Changing a minibinder against an archaeal ASCH domain protein

Our target is an ASCH domain-containing protein from Archaea.

Target sequence: MERINFDSEFVERIINGEKITTVRRGIKSYPVGRIVELTANGERFALAKVKKVVVKRVRELTDEDAIRDGFKSREELISALKRIYGDIRDDEFVTVVHFEVVK

Starting minibinder: EIDFFFDESLGEPVMYFYRLVVKERDEEGNIVFTDETLMAILKRLLKRAKKKGDKKLVKKVRKQIKVLKKKMQ

Computed backbone of the complex, before any changes:
């Protein structure tokens, strides 16, 4: 079973339904329609179905993307991406994975 | 964490073809990405690279097709 790992700070938001996407640097393939394990610190905390995968540039991220990702605004999302990935640029591709927690 | 290994130099050519050929959009106008569509795009890019005689690109794209096929199982 494939796994998607998260920083521990995001676990509560995912379980509470506040975070229903994850934004990953680059172009990445995820198994649309299949169940994956959600992990933090190597431990599964939930199962989720991958609903949809969107690839777009950082500059194309919206407030709606940010809200689905558990942030209040595009600016908060971009700040988090820079904290996680460093010098992520506006013209870089990111992969937005939409998921639905099953358990 | 599951990461598909993807040759970053292929990103721009792949997304160029993706935007040209893929009609599927979500209600916000985003291009929806699937492994099946990515495979089709890689095969198109391979044909173009062969026609141009770009042996370096052919090798890269073939490698990515193999990796994606393995992942799609």
């Amino acid at each position: 079973m494939e796994r998607i790992n998260f920083d521990s700070e995001f676990v509560e938001r995912i379980i509470n339904g506040e975070k229903i996407t994850t934004v990953r640097r680059g172009i990445k393939s995820y198994p649309v329609g299949r169940i994956v394990e959600l992990t933090a610190n190597g431990e599964r905390f939930a199962l989720a179905k991958v609903k949809k995968v969107v690839v777009k540039r950082v500059r194309e991220l919206t407030d709606e993307d940010a809200i689905r990702d558990g942030f209040k605004s595009r600016e908060e999302l971009i700040s988090a991406l820079k904290r996680i990935y460093g010098d992520i640029r506006d013209d870089e591709f990111v992969t937005v994975v939409h998921f639905e927690v099953v358990k | 964490e599951i990461d598909f290994f993807f040759d970053e130099s292929l990103g721009e050519p792949v997304m160029y073809f993706y935007r040209l050929v893929v009609k599927e959009r979500d209600e916000e106008g985003n291009i929806v990405f699937t492994d099946e569509t990515l495979m089709a795009i890689l095969k198109r890019l391979l044909k173009r690279a062969k026609k141009k005689g770009d042996k370096k690109l052919v090798k890269k794209v073939r490698k990515q097709i193999k990796v994606l096929k393995k992942k799609m199982q």

Every structure and outcome we discuss is computed, and none has been confirmed by experiment.

Trial 1. We begin with G11Q in the binder's first helix, where glycine only grazes the target's I27 and F93. With this change, the binder is predicted to hold the target much more firmly. Q11 settles against both residues, probably covering hydrophobic surface that glycine, with no side chain, leaves open. This becomes the current lead.

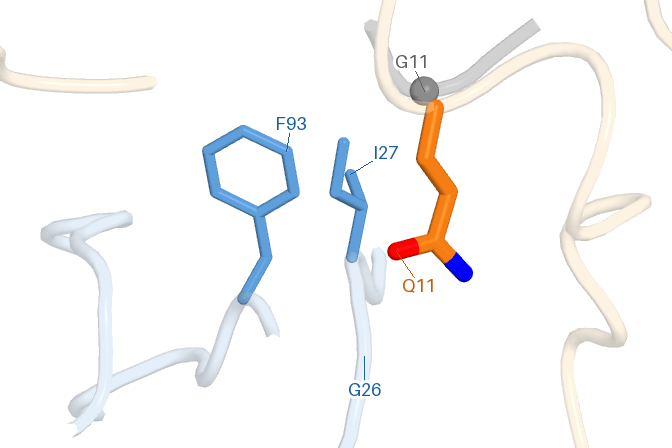
G11Q beside the target's G26, I27 and F93, with the old residue in gray, the new in orange and the target's residues in blue. Only one of the repeated predictions is pictured each time, with dashes for its possible hydrogen bonds; the text goes by what most predictions agree on, which may be fewer bonds.

Trial 2. Next come E12Q, I31M and K71S. E12 forms a salt bridge with the target's R57 and rests on its F93, while I31 brushes target residues V53 to V55. K71, in the third helix, pairs with the target's E2 and hydrogen bonds to its S29. What this variant does to predicted binding, relative to the current lead, is reduce it sharply. Q12 has no lasting contact, M31 still only brushes the strand, and S71 makes just a backbone hydrogen bond with the target's R34. The binder's R19 also loses its bridge to the target's E60. Lost charge pairs may contribute, but we cannot separate the changes.

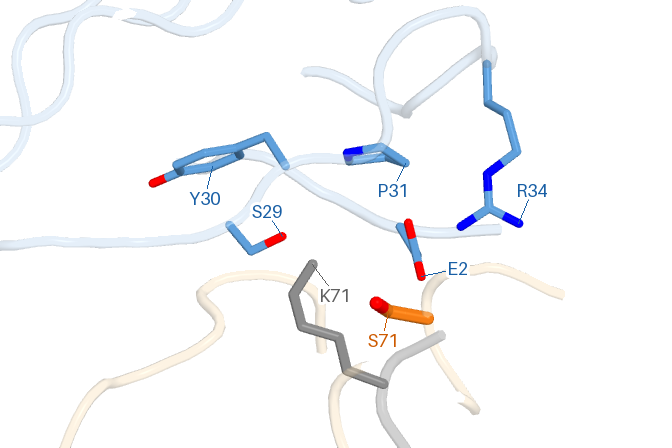
K71S with the target's E2, S29, Y30, P31 and R34.

Trial 3. Now we try F6Y, Q11N and V32A. F6 and Q11 both lie against the target's I27, Q11 also meets its F93, and V32 leans on its K52. These changes severely compromise predicted affinity. The binder has no reliable placement, so we have no new contacts to read. Shortening two contacting side chains and adding a hydroxyl near hydrophobic surface could each play a part.

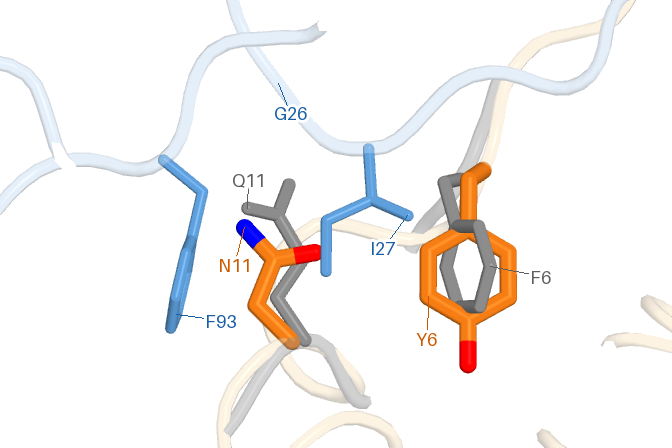
Q11N and F6Y near the target's G26, I27 and F93.

Trial 4. Here Q11L comes with F33A. Q11 covers the target's I27 and F93, while F33, in a binder loop, lies on the target's V53 and V55 and shares a backbone hydrogen bond with V53. With this pair, the modelled binder holds the target far less firmly. Again, no dependable complex emerges. Alanine may leave the valines uncovered, though leucine at 11 could also be responsible.

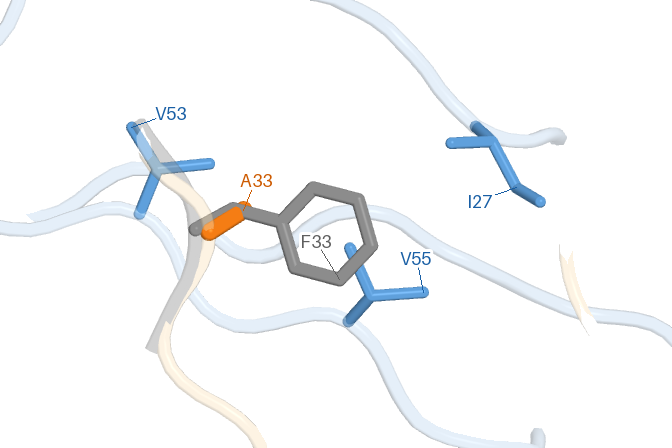
F33A with the target's I27, V53 and V55.

Trial 5. We make a single change, I31P, where isoleucine lightly touches the target's strand from V53 to V55. Its computed effect is to reduce binding greatly. P31 still skims the target's V53 and V54, and the binder's F33 picks up target I27, but its V32 comes off target K52. Proline restricts the backbone and has no amide hydrogen to donate, so it probably suits a segment running alongside a strand poorly.

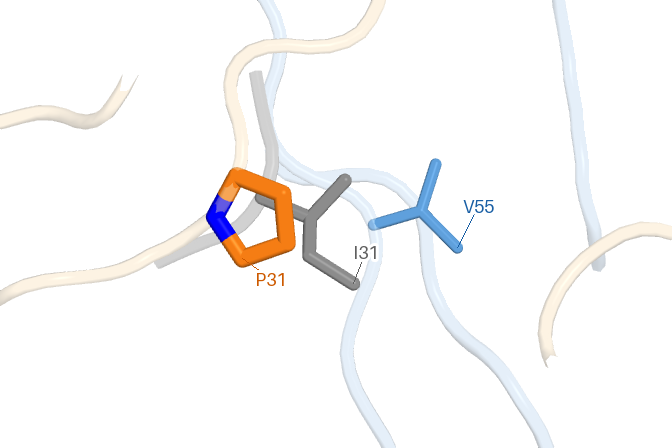
I31P beside the target's V55.

Trial 6. We combine E1M, F33M and K71L. E1 grazes the target's R3, N5 and R24, F33 covers its V53 and V55, and K71 engages its E2 and S29. The combination is predicted to cut affinity heavily. M1 only skims the target's R3. M33 keeps the backbone bond and the V55 contact but no longer packs against V53, and L71 finds no steady partner. Thinner packing and leucine's inability to replace lysine's polar bonds are both plausible causes.

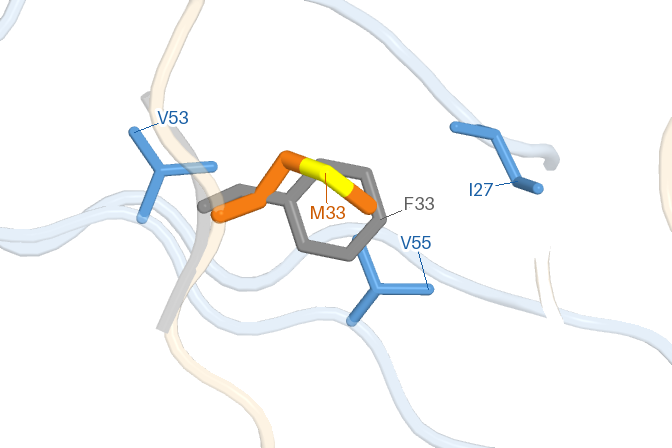
F33M with the target's I27, V53 and V55.

Trial 7. This time K71L joins F4W and M15I. K71 bonds to the target's E2 and S29, F4 rests on its K28 and S29, and M15 reaches from the first helix to its I27, V55 and F93. With these changes, the binder is expected to hold the target much less firmly. Its position on the target becomes uncertain. Bulky tryptophan, the shorter reach of isoleucine and the missing lysine all remain suspects.

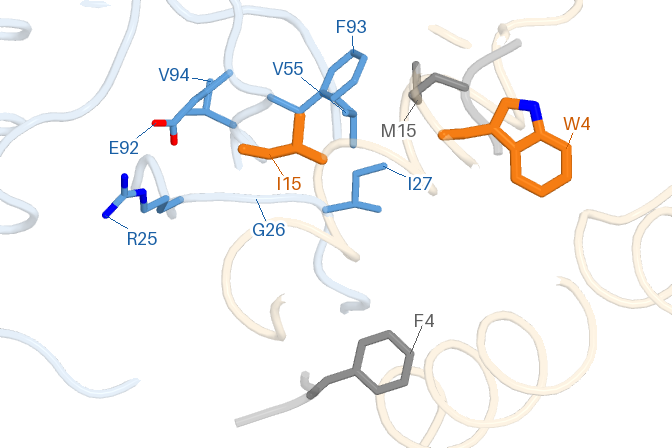
M15I and F4W, laid onto the earlier design's pose, with the target's R25, G26, I27, V55, E92, F93 and V94.

Trial 8. We turn to F4L and D35N. F4 lies against the target's K28 and S29, and D35, in the second helix, hydrogen bonds to that serine. What this variant does to predicted binding is improve it. L4 now only grazes the target's K28, and N35 skims its S29, Y30 and P31. The binder's D3 gains a contact with target K28, while its K71 drops a hydrogen bond to target S29. These contacts do not explain the gain. We carry both changes forward in the current lead.

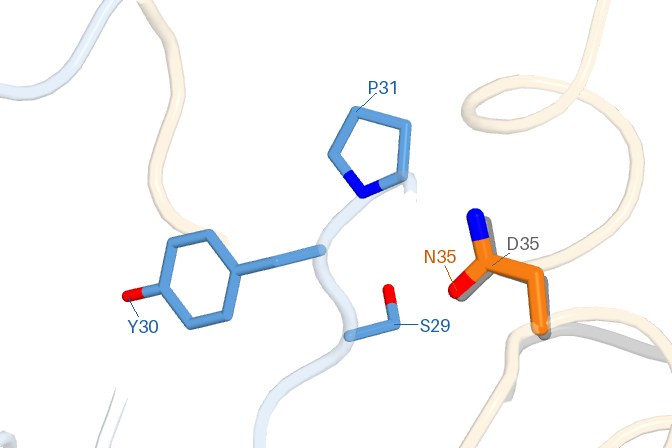
D35N beside the target's S29, Y30 and P31.

Trial 9. Now we take E1D, F5Y and E12Y. E1 and F5 make glancing contact with the target's R3 and K28, respectively, and E12 engages its R57 and F93. These changes leave predicted affinity essentially intact. D1 still grazes R3, Y5 has no steady partner, and the binder's D3 leaves target K28. Y12 gives up the salt bridge but stays on F93. So that bridge appears dispensable here, perhaps because aromatic packing compensates. We keep the current lead.

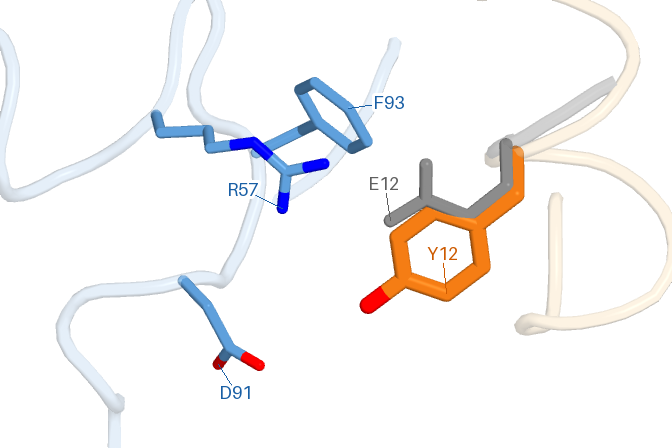
E12Y with the target's R57, D91 and F93.

Trial 10. We try E1F, E12L and E27D. E12 again starts against the target's R57 and F93, while E1 and E27 just reach its R3 and K52, respectively. With this set, the modelled binder holds the target far less firmly. F1 and D27 have no lasting contacts, although the binder's K71 regains a hydrogen bond to target S29. L12 keeps F93 and loses the bridge, just as tyrosine did, so the missing bridge alone seems insufficient to explain the drop.

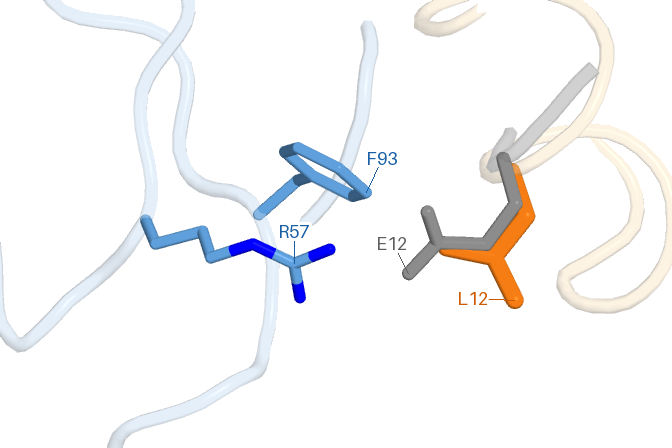
E12L with the target's R57 and F93.

Trial 11. Next are F33L and L68K. F33 sits on the target's V53 and V55, and L68, in the third helix, lies at the edge of its S29. The computed effect is a large reduction in binding. L33 keeps the backbone bond to V53 and packs against the target's S29 and V55. K68 hydrogen bonds to S29, and the binder's I2 gains target E2, Y30 and P31. But K71 loses its salt bridge and its packing on S29. The new lysine may displace its neighbor, although neither change is tested alone.

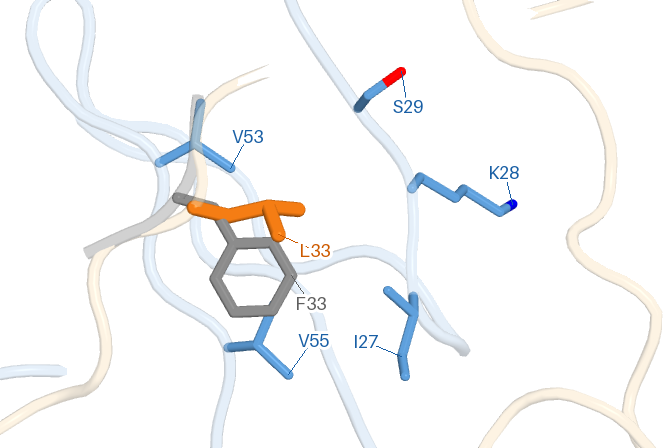
F33L with the target's I27, K28, S29, V53 and V55.

Trial 12. We pair E1Q with D26Q. E1 lightly touches the target's R3, and D26, in a binder loop, lies against the target's K52 and forms a salt bridge with it. This pair severely compromises predicted affinity. No trustworthy arrangement of the complex appears. Both changes remove a negative charge, but D26 has the more substantial contact, making it the likelier cause.

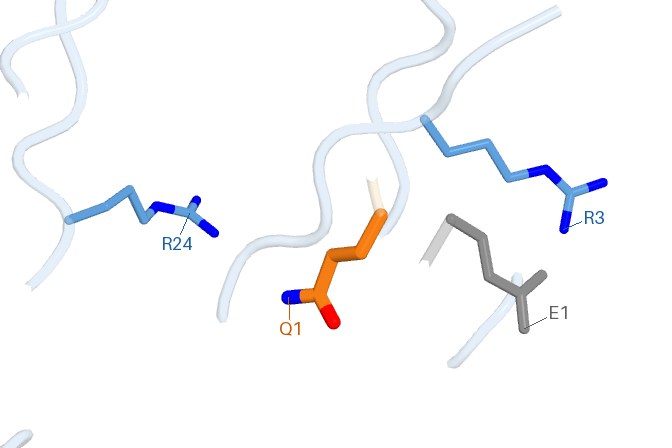
E1Q near the target's R3 and R24.

Trial 13. Here we combine E1Q, F6M and F33L. E1 skims the target's R3, F6 rests on its I27, and F33 covers its V53 and V55. With these changes, the binder is predicted to hold the target more firmly. Q1 has no steady contact, M6 stays on I27, and L33 packs against the target's S29, V53 and V55, keeping its backbone bond. The binder's I31 gains a backbone hydrogen bond with target V55 and its N35 bonds to target S29, though its D3 leaves target K28. Closer pairing with the strand may explain the gain.

All three changes enter the current lead. Notice that E1Q and F33L each appeared earlier in a losing variant, which casts suspicion on their partners, D26Q and L68K.

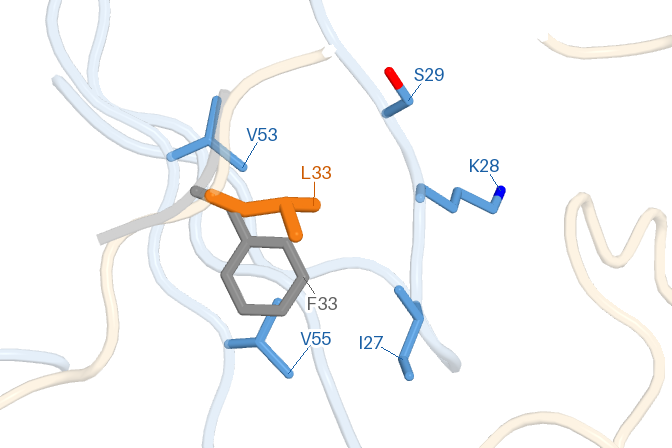
F33L among the target's I27, K28, S29, V53 and V55.

Trial 14. We now make M15V and K23G. M15 spans the target's I27, V55 and F93, whereas K23, in a loop, has no regular target partner. What this variant does to predicted binding is reduce it. V15 retains only F93, and G23 has no steady contact either. Valine is probably too short to span the patch, though glycine could also loosen the loop.

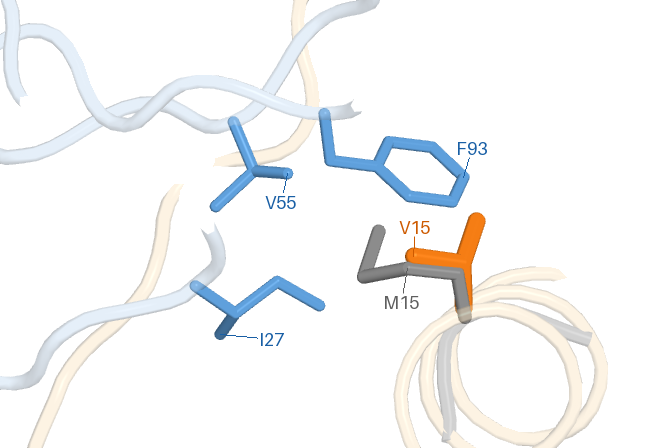
M15V with the target's I27, V55 and F93.

Trial 15. We take E8D, R25K and N30F. E8 sits near the target's similarly charged E92, and R25 has no lasting contact. N30 lies on the target's V54 and hydrogen bonds to its K56. The changes are predicted to lower affinity sharply. D8 and K25 have no steady partners, while F30 packs against the target's V54, K56 and E60 without the hydrogen bond. The binder's E28 gains a bridge to target K56, but D26 loses its bridge to target K52 and V32 slips off that lysine. The large ring may shift the whole loop.

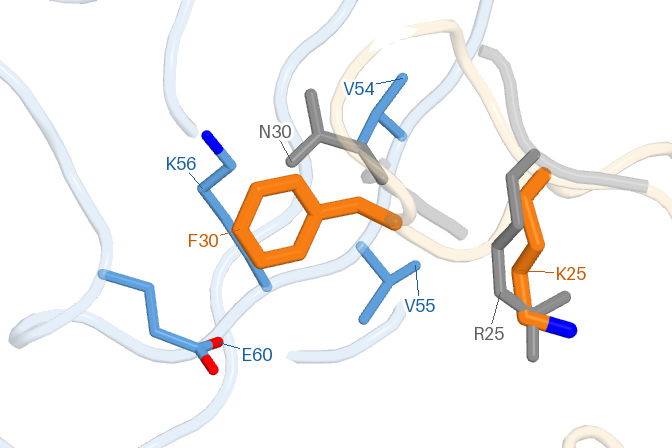
N30F and R25K with the target's V54, V55, K56 and E60.

Trial 16. We revisit M15V and K23G, adding N35D. M15 covers the target's I27, V55 and F93, K23 has no steady partner, and N35 hydrogen bonds to the target's S29. With these changes, the modelled binder holds the target far less firmly. V15 again keeps only F93, and G23 stays free. D35 still bonds to S29, but the binder's L33 loses its packing on target V53, and K71 loses its bond to the S29 backbone. Only N35D distinguishes this from the milder loss in trial 14, suggesting that a neutral amide suits the position better.

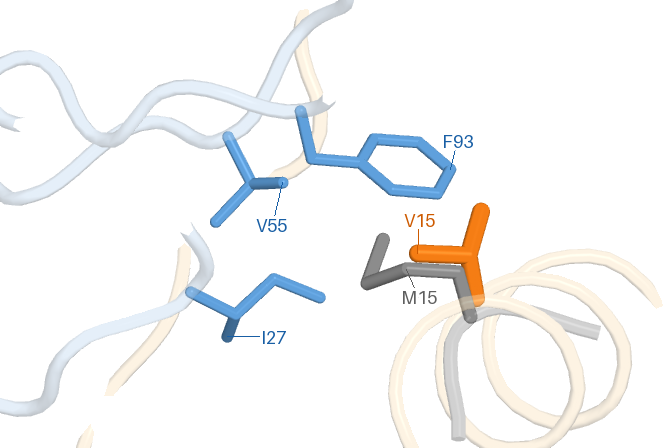
M15V beside the target's I27, V55 and F93.

The best design overall comes from trial 13. It carries E1Q, F4L, F6M, G11Q, F33L and D35N, and is predicted to bind far better than the start, with a confidently modelled interface.

Final sequence: QIDLFMDESLQEPVMYFYRLVVKERDEEGNIVLTNETLMAILKRLLKRAKKKGDKKLVKKVRKQIKVLKKKMQ

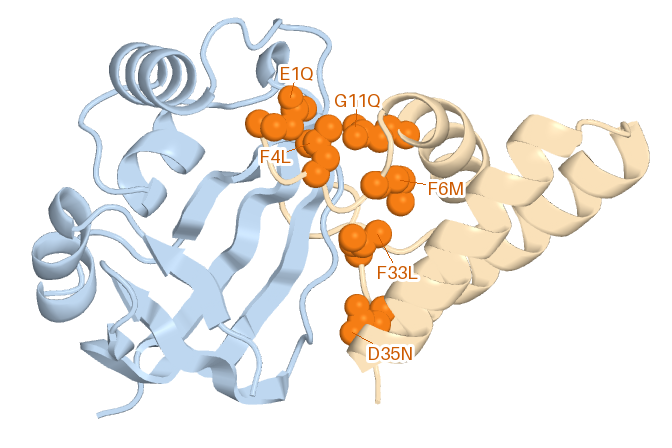
The whole final complex, with the target in pale blue, the binder in pale orange and the side chains that differ from the start as orange spheres.

So what does this target want? The predictions favor covering its I27, V55 and F93 with long side chains, here the binder's M6, Q11 and M15. Glutamine in place of glycine at 11 is our clearest single gain. Binder position 12 does well with glutamate or tyrosine against F93.

Along the target's strand, the predictions favor backbone hydrogen bonds from binder positions 31 and 33, with leucine or phenylalanine at 33 covering the valines. Around these sit polar partners: the binder's D26 for target K52, N30 for target K56, K71 for target E2 and S29, and a neutral N35 for target S29.

They argue against proline at binder position 31 and, in the setting tested, aspartate at 35. Shortening M15, removing the charge of D26 or K71, and placing a ring at 30 or lysine at 68 also look unfavorable, though we see those changes only in combination with others.